Substitutions in a nanobody designed against a pimeloyl-ACP methyl ester carboxylesterase

Target, the carboxylesterase from Actinomycetota: MKVDINGTTLHYVEAGTRGEPILLVHGFPETSYAFHRVMPLLAGNHRVFAVDLRGFGDSAAGDNDSATAAEDLHQLIAHFGVGPVHLVGQDIAGGAVYRLAATHPEDVRTLIAVEMGLAGYGLEALADVTHGGAWHIGVLAAPGVPEMLLAGHEREFLEYLLPAGDVGEFARTYARPGGWRGAAGLYRSMLREGDELRALPTLTMPVLAVGPFAVATMRQVAQQVTAVELDGVGHYVALEAPERLAHAVLDFIRGC

Starting nanobody (VHH): QVQLVESGGGLVQPGGSLRLSCAASGRLTLFGGPYYMAWFRQAPGQGLEAVATIFSVGDITYYADSVKGRFTISRDNSKNTLYLQMNSLRAEDTAVYYCAAYDFFNRRQEYWGQGTLVTVSS

Predicted complex (target, then binder):
Amino acid sequence: MKVDINGTTLHYVEAGTRGEPILLVHGFPETSYAFHRVMPLLAGNHRVFAVDLRGFGDSAAGDNDSATAAEDLHQLIAHFGVGPVHLVGQDIAGGAVYRLAATHPEDVRTLIAVEMGLAGYGLEALADVTHGGAWHIGVLAAPGVPEMLLAGHEREFLEYLLPAGDVGEFARTYARPGGWRGAAGLYRSMLREGDELRALPTLTMPVLAVGPFAVATMRQVAQQVTAVELDGVGHYVALEAPERLAHAVLDFIRGC
Amino acid sequence: QVQLVESGGGLVQPGGSLRLSCAASGRLTLFGGPYYMAWFRQAPGQGLEAVATIFSVGDITYYADSVKGRFTISRDNSKNTLYLQMNSLRAEDTAVYYCAAYDFFNRRQEYWGQGTLVTVSS
Repeated sequence: MKVDINGTTLHYVEAGTRGEPILLVHGFPETSYAFHRVMPLLAGNHRVFAVDLRGFGDSAAGDNDSATAAEDLHQLIAHFGVGPVHLVGQDIAGGAVYRLAATHPEDVRTLIAVEMGLAGYGLEALADVTHGGAWHIGVLAAPGVPEMLLAGHEREFLEYLLPAGDVGEFARTYARPGGWRGAAGLYRSMLREGDELRALPTLTMPVLAVGPFAVATMRQVAQQVTAVELDGVGHYVALEAPERLAHAVLDFIRGC
Repeated sequence: QVQLVESGGGLVQPGGSLRLSCAASGRLTLFGGPYYMAWFRQAPGQGLEAVATIFSVGDITYYADSVKGRFTISRDNSKNTLYLQMNSLRAEDTAVYYCAAYDFFNRRQEYWGQGTLVTVSS
């Protein structure tokens, strides 16, 4: 499914026909395909949507930043016409889903933060390789450098980042013209937006935080945080443990 | 290759304190990115329980509800050492305590210490 909103074309997938809606928002280097095993597990009880962010997957290629992505999600929820959603965000999507929840709380029944952090609350320090940070953040944020270093090496780079399996589908659209611009833009906004995020109001809707990094982050910015740690599960939770993630989400929603 | 060695365990009275240390030999940066360090424990006849976790960067920590407010995880990057300060100890804190280190992005590489016994008893 594709929709023209906010000056771009977004691709999304849908499953289920009833129940409170769930919107799934992937991070880097994934797409909506990250949720292809989670979606059927949620769809029995919920109407489920998974979006490709601006500049990712089958959405239109091009520039992005977290504020633009938040507005895209706001207009996408309005387009669905299903009322407020249970919003699931992971990884680099954190800035966008937090901005959405803080500035449009009427869109968000709950926020489910999966292995995500926030600039202004520690996340930007992950770019500092001298303290064990992720060197690829610097590569993605540097203008023109992703195209220079990663073009023609998409599969190899993703094999370095992701768990075994599914690399081909995630690599497919990075090879297109402008394919790295969306990810690059989100990492650039991540590195500069800390003060803006700190100025946003504390979240009042219920929050589920999955993974220690998300728990530590969300406890700083939300009034109601349920903490879940999925022992033995790494950063790419939907790929590594789709059943456990789906159960944690459903249990959380049911208790609200 | 990373090796983790715990120390500081022992017998302590209820209400007492202990400080555990975990010395890492080798370079934790061999993960090639961010990593967690953590304390786990296993009481007799029980499963493994995550106690506290600290990230390679920033002041980001996580605590199990059972120890929150009593235990403090910290690290000294210059000494490549992880600490667990345990205050207000209770009998139910009796366990073998393990230090672990693992990649933030995936769990293909993880390292475990051999454990140090903590006994809380009168």

Residues are numbered sequentially along each chain, not by an antibody scheme. The site spans three patches of the target. The binder's CDR1 and part of CDR2 cover the stretch from Ala125 to Ala134, CDR2 surrounds the helical Pro212 and Phe213, and CDR3 meets the loop from Val233 to Tyr236. All structures are predicted, and every statement about binding is computed from them rather than measured. Each round alters the parent sequence, the best design up to that point.

Round 1 makes T53G + S56G in CDR2, where Thr53 rests on target Pro212 and Ser56 only grazes target His131 and Gly132. The pair is expected to hurt binding greatly. The variant cannot be placed reliably on the target. Two glycines may loosen the loop as well as removing the contact with Pro212.

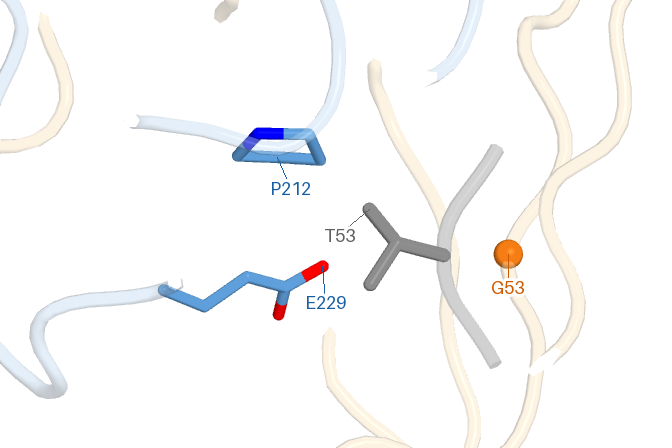
T53G near target Pro212 and Glu229, with the old side chain in gray, the new residue in orange and the target in blue. The close-ups each come from a single predicted structure, whose polar contacts are dashed; the text counts only contacts that most of the models share.

Round 2, F55A + F105R, replaces two rings. Binder Phe55 lies against target Phe213, and binder Phe105 sits among target Ala134, His136, His235 and Tyr236. This is expected to hurt severely. No dependable binding mode emerges, plausibly because alanine leaves a gap while arginine brings charge into a largely aromatic pocket.

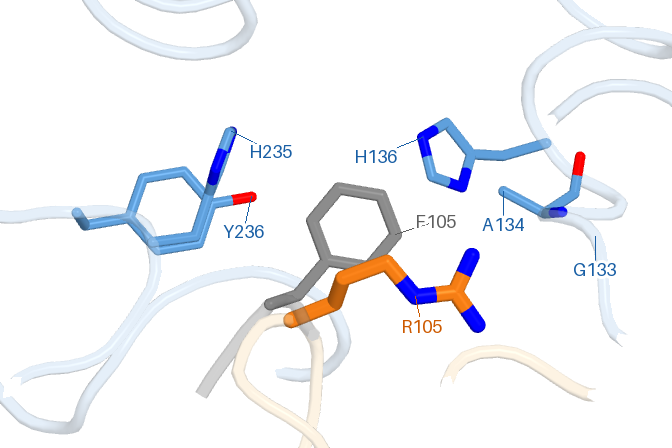
F105R, laid onto the parent's pose, near target Ala134, His136, His235 and Tyr236.

In round 3, S56F + F105I enlarges the peripheral Ser56 and exchanges the same CDR3 ring for a branched side chain. These substitutions are expected to hurt a great deal. The complex is too uncertain to show new contacts. Hydrophobicity alone may not suffice at position 105, although Phe56 could also be responsible.

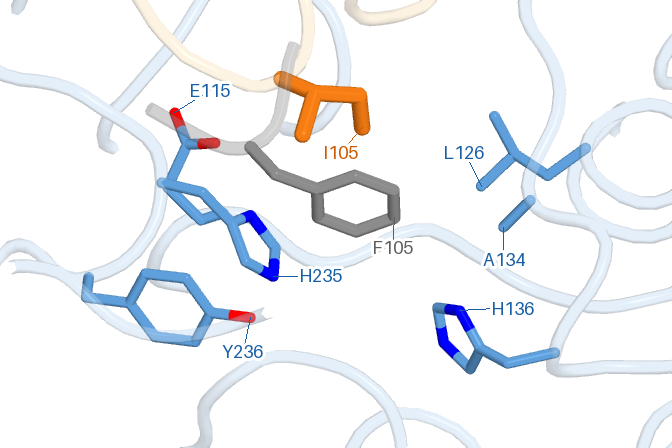
F105I among target Ala134, His136, His235 and Tyr236.

Round 4 tests F55Q + R108W. Binder Phe55 touches target Phe213, whereas binder Arg108 just brushes target Leu162, Pro163 and Ala164. The change is expected to hurt badly, and it yields no trustworthy pose. A polar amide is probably a poor partner for Phe213, but the bulky tryptophan may share the blame.

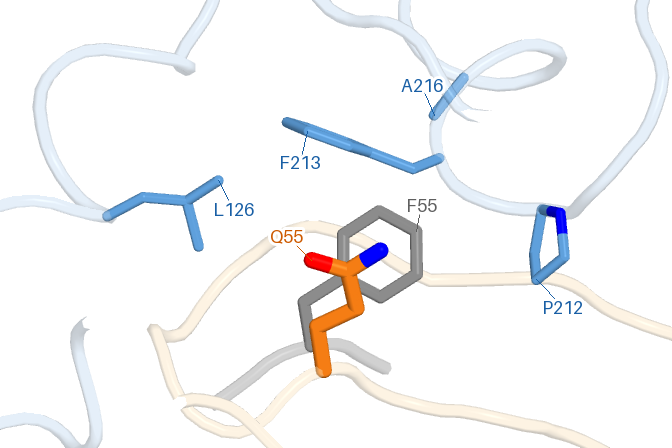
F55Q beside target Leu126, Pro212, Phe213 and Ala216.

Round 5, P34G + F55L, changes that partner of Phe213 along with CDR1's Pro34, which covers target Leu126, Gly133 and Ala134. The expected effect is about neutral, and the parent sequence stays. Binder Gly34 forms a backbone hydrogen bond with target Gly132, and Leu55 meets target Leu126 and Phe213. Binder Gly32 and Tyr36 gain hydrogen bonds to target Trp135 and Phe213, respectively. Leucine seems an adequate nonpolar replacement, and the new bonds may offset the lost proline packing.

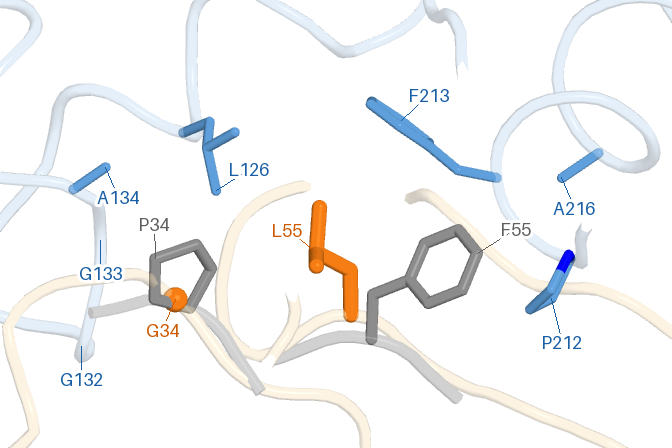
P34G + F55L near target Leu126, Gly132, Gly133, Ala134 and Phe213.

Round 6 introduces V57S + I60Y in CDR2. Val57 contacts target Ala125, Leu126 and His131, and Ile60 contacts target Gly122 and Phe213. Together the substitutions are expected to hurt. The binder's placement becomes uncertain. Serine may give up useful nonpolar contact, or a rigid ring may fit poorly at position 60.

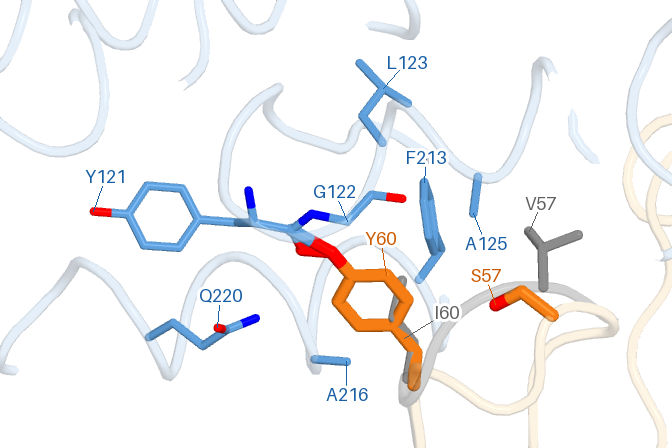
V57S + I60Y near target Gly122, Ala125, Phe213 and Ala216.

Round 7 is G33S + Y62G. Binder Gly33 skims target Gly132 and Gly133, while binder Tyr62 leans on target Pro212 and Val215. This pair is also expected to hurt. Ser33 makes a backbone hydrogen bond with Gly133, but Gly62 holds no lasting contact and binder Ile60 leaves target Gly122. Losing the ring probably costs more than the bond returns.

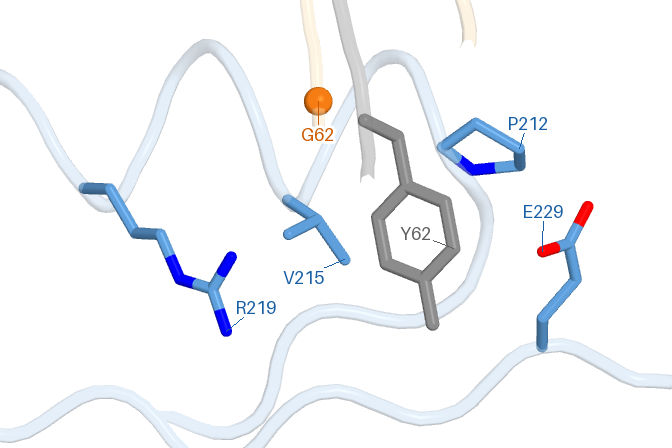
Y62G beside target Pro212, Val215, Arg219 and Glu229.

In round 8, S56A + F104Y trims the lightly engaged Ser56 and adds a hydroxyl to CDR3's Phe104, which lies against target Phe213 and His235. The combination is expected to hurt. No reliable pose explains why, though burying an unpaired hydroxyl is one possibility.

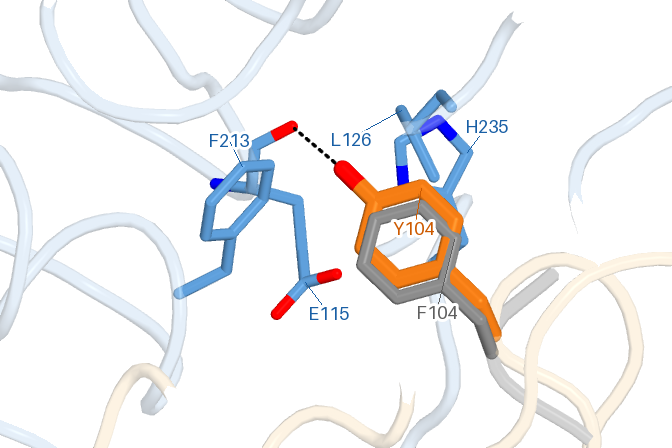
F104Y near target Glu115, Leu126, Phe213 and His235.

Round 9 makes I60M + F105Y. Binder Ile60 touches target Gly122 and Phe213, and binder Phe105 fills the pocket by target His136 and His235. The pair is expected to help, and the variant becomes the parent sequence. Met60 keeps both contacts and extends to target Ala216 and Thr217, while Tyr105 stays in the pocket and forms a backbone-to-backbone hydrogen bond with His235. Flexible methionine may follow the helix more closely, and tyrosine preserves ring packing, but neither can be credited alone.

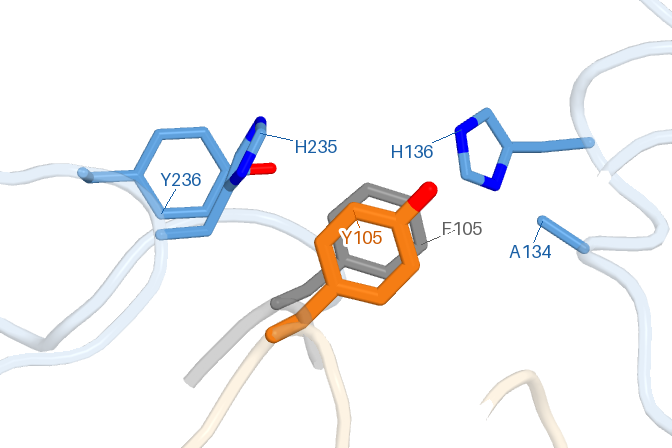
F105Y among target Ala134, His136, His235 and Tyr236.

Round 10 applies T53V + Y62L. In the new parent, binder Thr53 and Tyr62 both touch target Pro212, and Tyr62 also meets target Val215 and hydrogen-bonds to Glu229. The change is expected to hurt greatly. The binder shifts, leaving Val53 without a stable partner and Leu62 against target Ala216. Binder Pro34 loses its packing, although its neighbours gain contacts. Threonine and tyrosine may together hold CDR2 in position around Pro212.

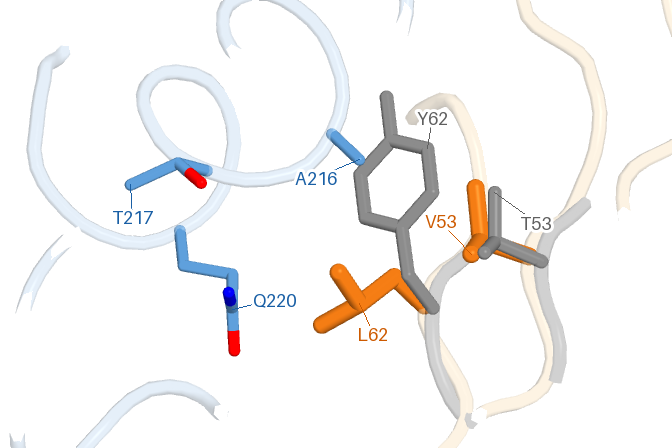
T53V + Y62L near target Ala216, Thr217 and Gln220, with the parent laid onto the new pose.

Round 11 combines F55L + T61I. Binder Phe55 now touches target Pro212, Phe213 and Ala216, while binder Thr61 scarcely reaches Ala216. This is expected to help, and both substitutions join the parent sequence. Leu55 keeps only Phe213 and Ile61 remains marginal. Elsewhere, binder Ala50 gains target Glu229 and binder Met60 loses target Gly122. These contacts do not clearly explain the gain.

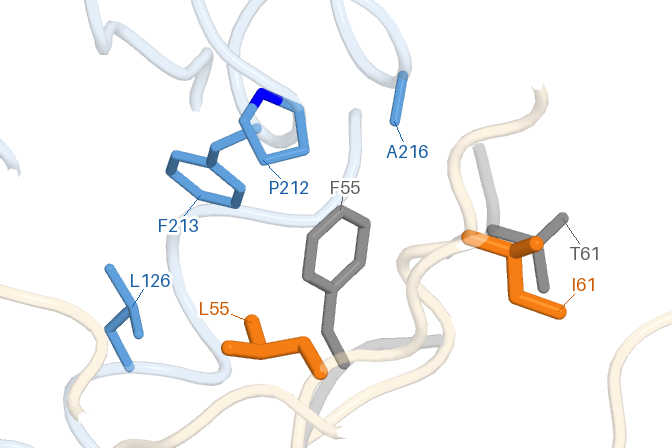
F55L + T61I near target Leu126, Pro212, Phe213 and Ala216.

Round 12, Y102R + R107P, alters CDR3, where Tyr102 has no consistent target contact and Arg107 rests on target Gly232. The substitutions are expected to hurt severely. Arg102 hydrogen-bonds to the backbone of target Val233, and Pro107 spreads over target Gly232, Val233, Gly234 and Glu240, but binder Ala50 and Thr53 lose their contacts. Tyr102 may support the loop from within, or proline may constrain it unfavorably.

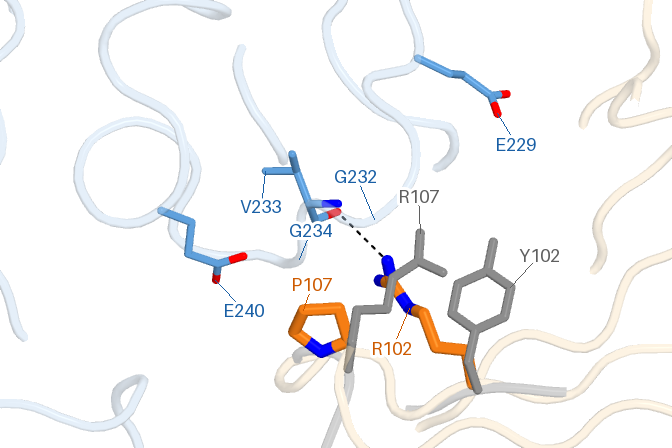
Y102R + R107P near target Gly232, Val233, Gly234 and Glu240.

In round 13, S56N + R107P changes the same arginine together with binder Ser56, which lightly touches target His131. The pair is expected to hurt. Asn56 gains a hydrogen bond to the His131 backbone and Pro107 covers target Gly232 to Gly234, while target Glu229 trades binder Ala50 for Tyr62. The added contacts do not account for the decline.

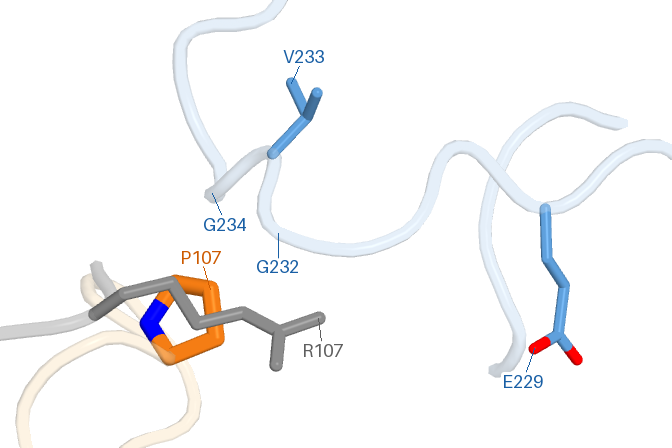
R107P near target Glu229, Gly232, Val233 and Gly234.

Round 14, S56L + R107P, revisits those positions beside target His131 and Gly232. It too is expected to hurt. Leu56 remains peripheral, Pro107 meets target Val233 and Gly234, and binder Ala50 again loses target Glu229. Proline is the common factor in these three rounds and thus a likely liability, although it is never tested alone.

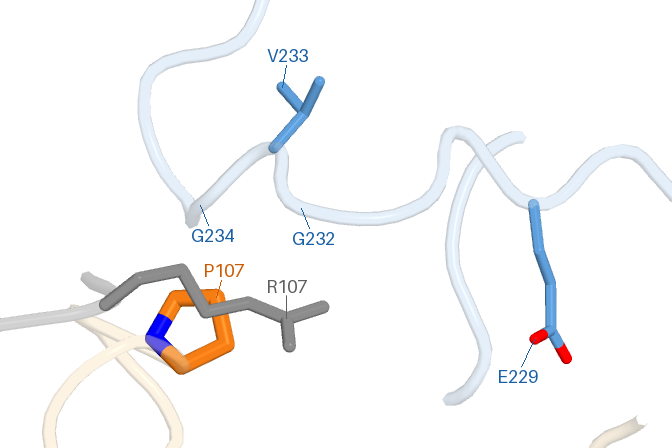
R107P beside the target loop bearing Glu229, Gly232, Val233 and Gly234.

The best design comes from round 11 and carries F55L + I60M + T61I + F105Y. It is predicted to bind far better than the start, and its interface is modelled with confidence.

Final sequence: QVQLVESGGGLVQPGGSLRLSCAASGRLTLFGGPYYMAWFRQAPGQGLEAVATILSVGDMIYYADSVKGRFTISRDNSKNTLYLQMNSLRAEDTAVYYCAAYDFYNRRQEYWGQGTLVTVSS

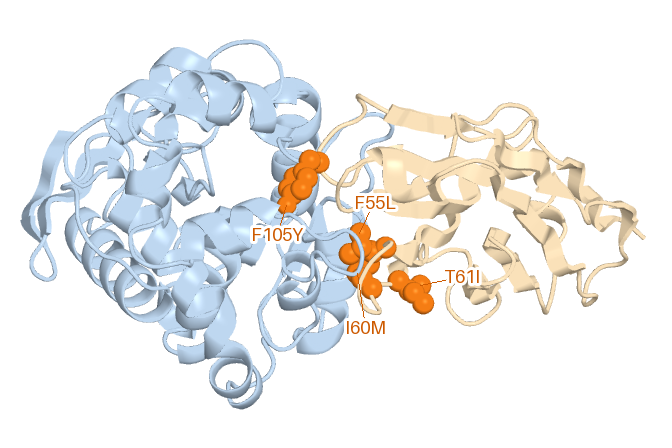
The final complex, with the target in pale blue, the binder in pale orange and the substituted side chains as orange spheres.

The predictions favor a binder that surrounds target Pro212 and Phe213 with largely nonpolar surface. Binder Tyr36, Thr53 and Tyr62 hold the proline, while Leu55, Met60 and Phe104 enclose the ring. An aromatic residue at binder position 105, here tyrosine, suits the pocket at target His136 and His235. Compact Pro34 and Val57 of the binder cover the patch around target Leu126, and framework Asp65 forms a salt bridge with target Arg219.

The predictions disfavor variants with small or polar residues at binder positions 55 and 57, nonaromatic residues at 62 and 105, tyrosine at 60 or 104, replacement of Thr53, or proline at 107. Because substitutions come in pairs, each of these preferences is an inference. Added contacts alone do not ensure better predicted binding, particularly when they come at the expense of existing packing.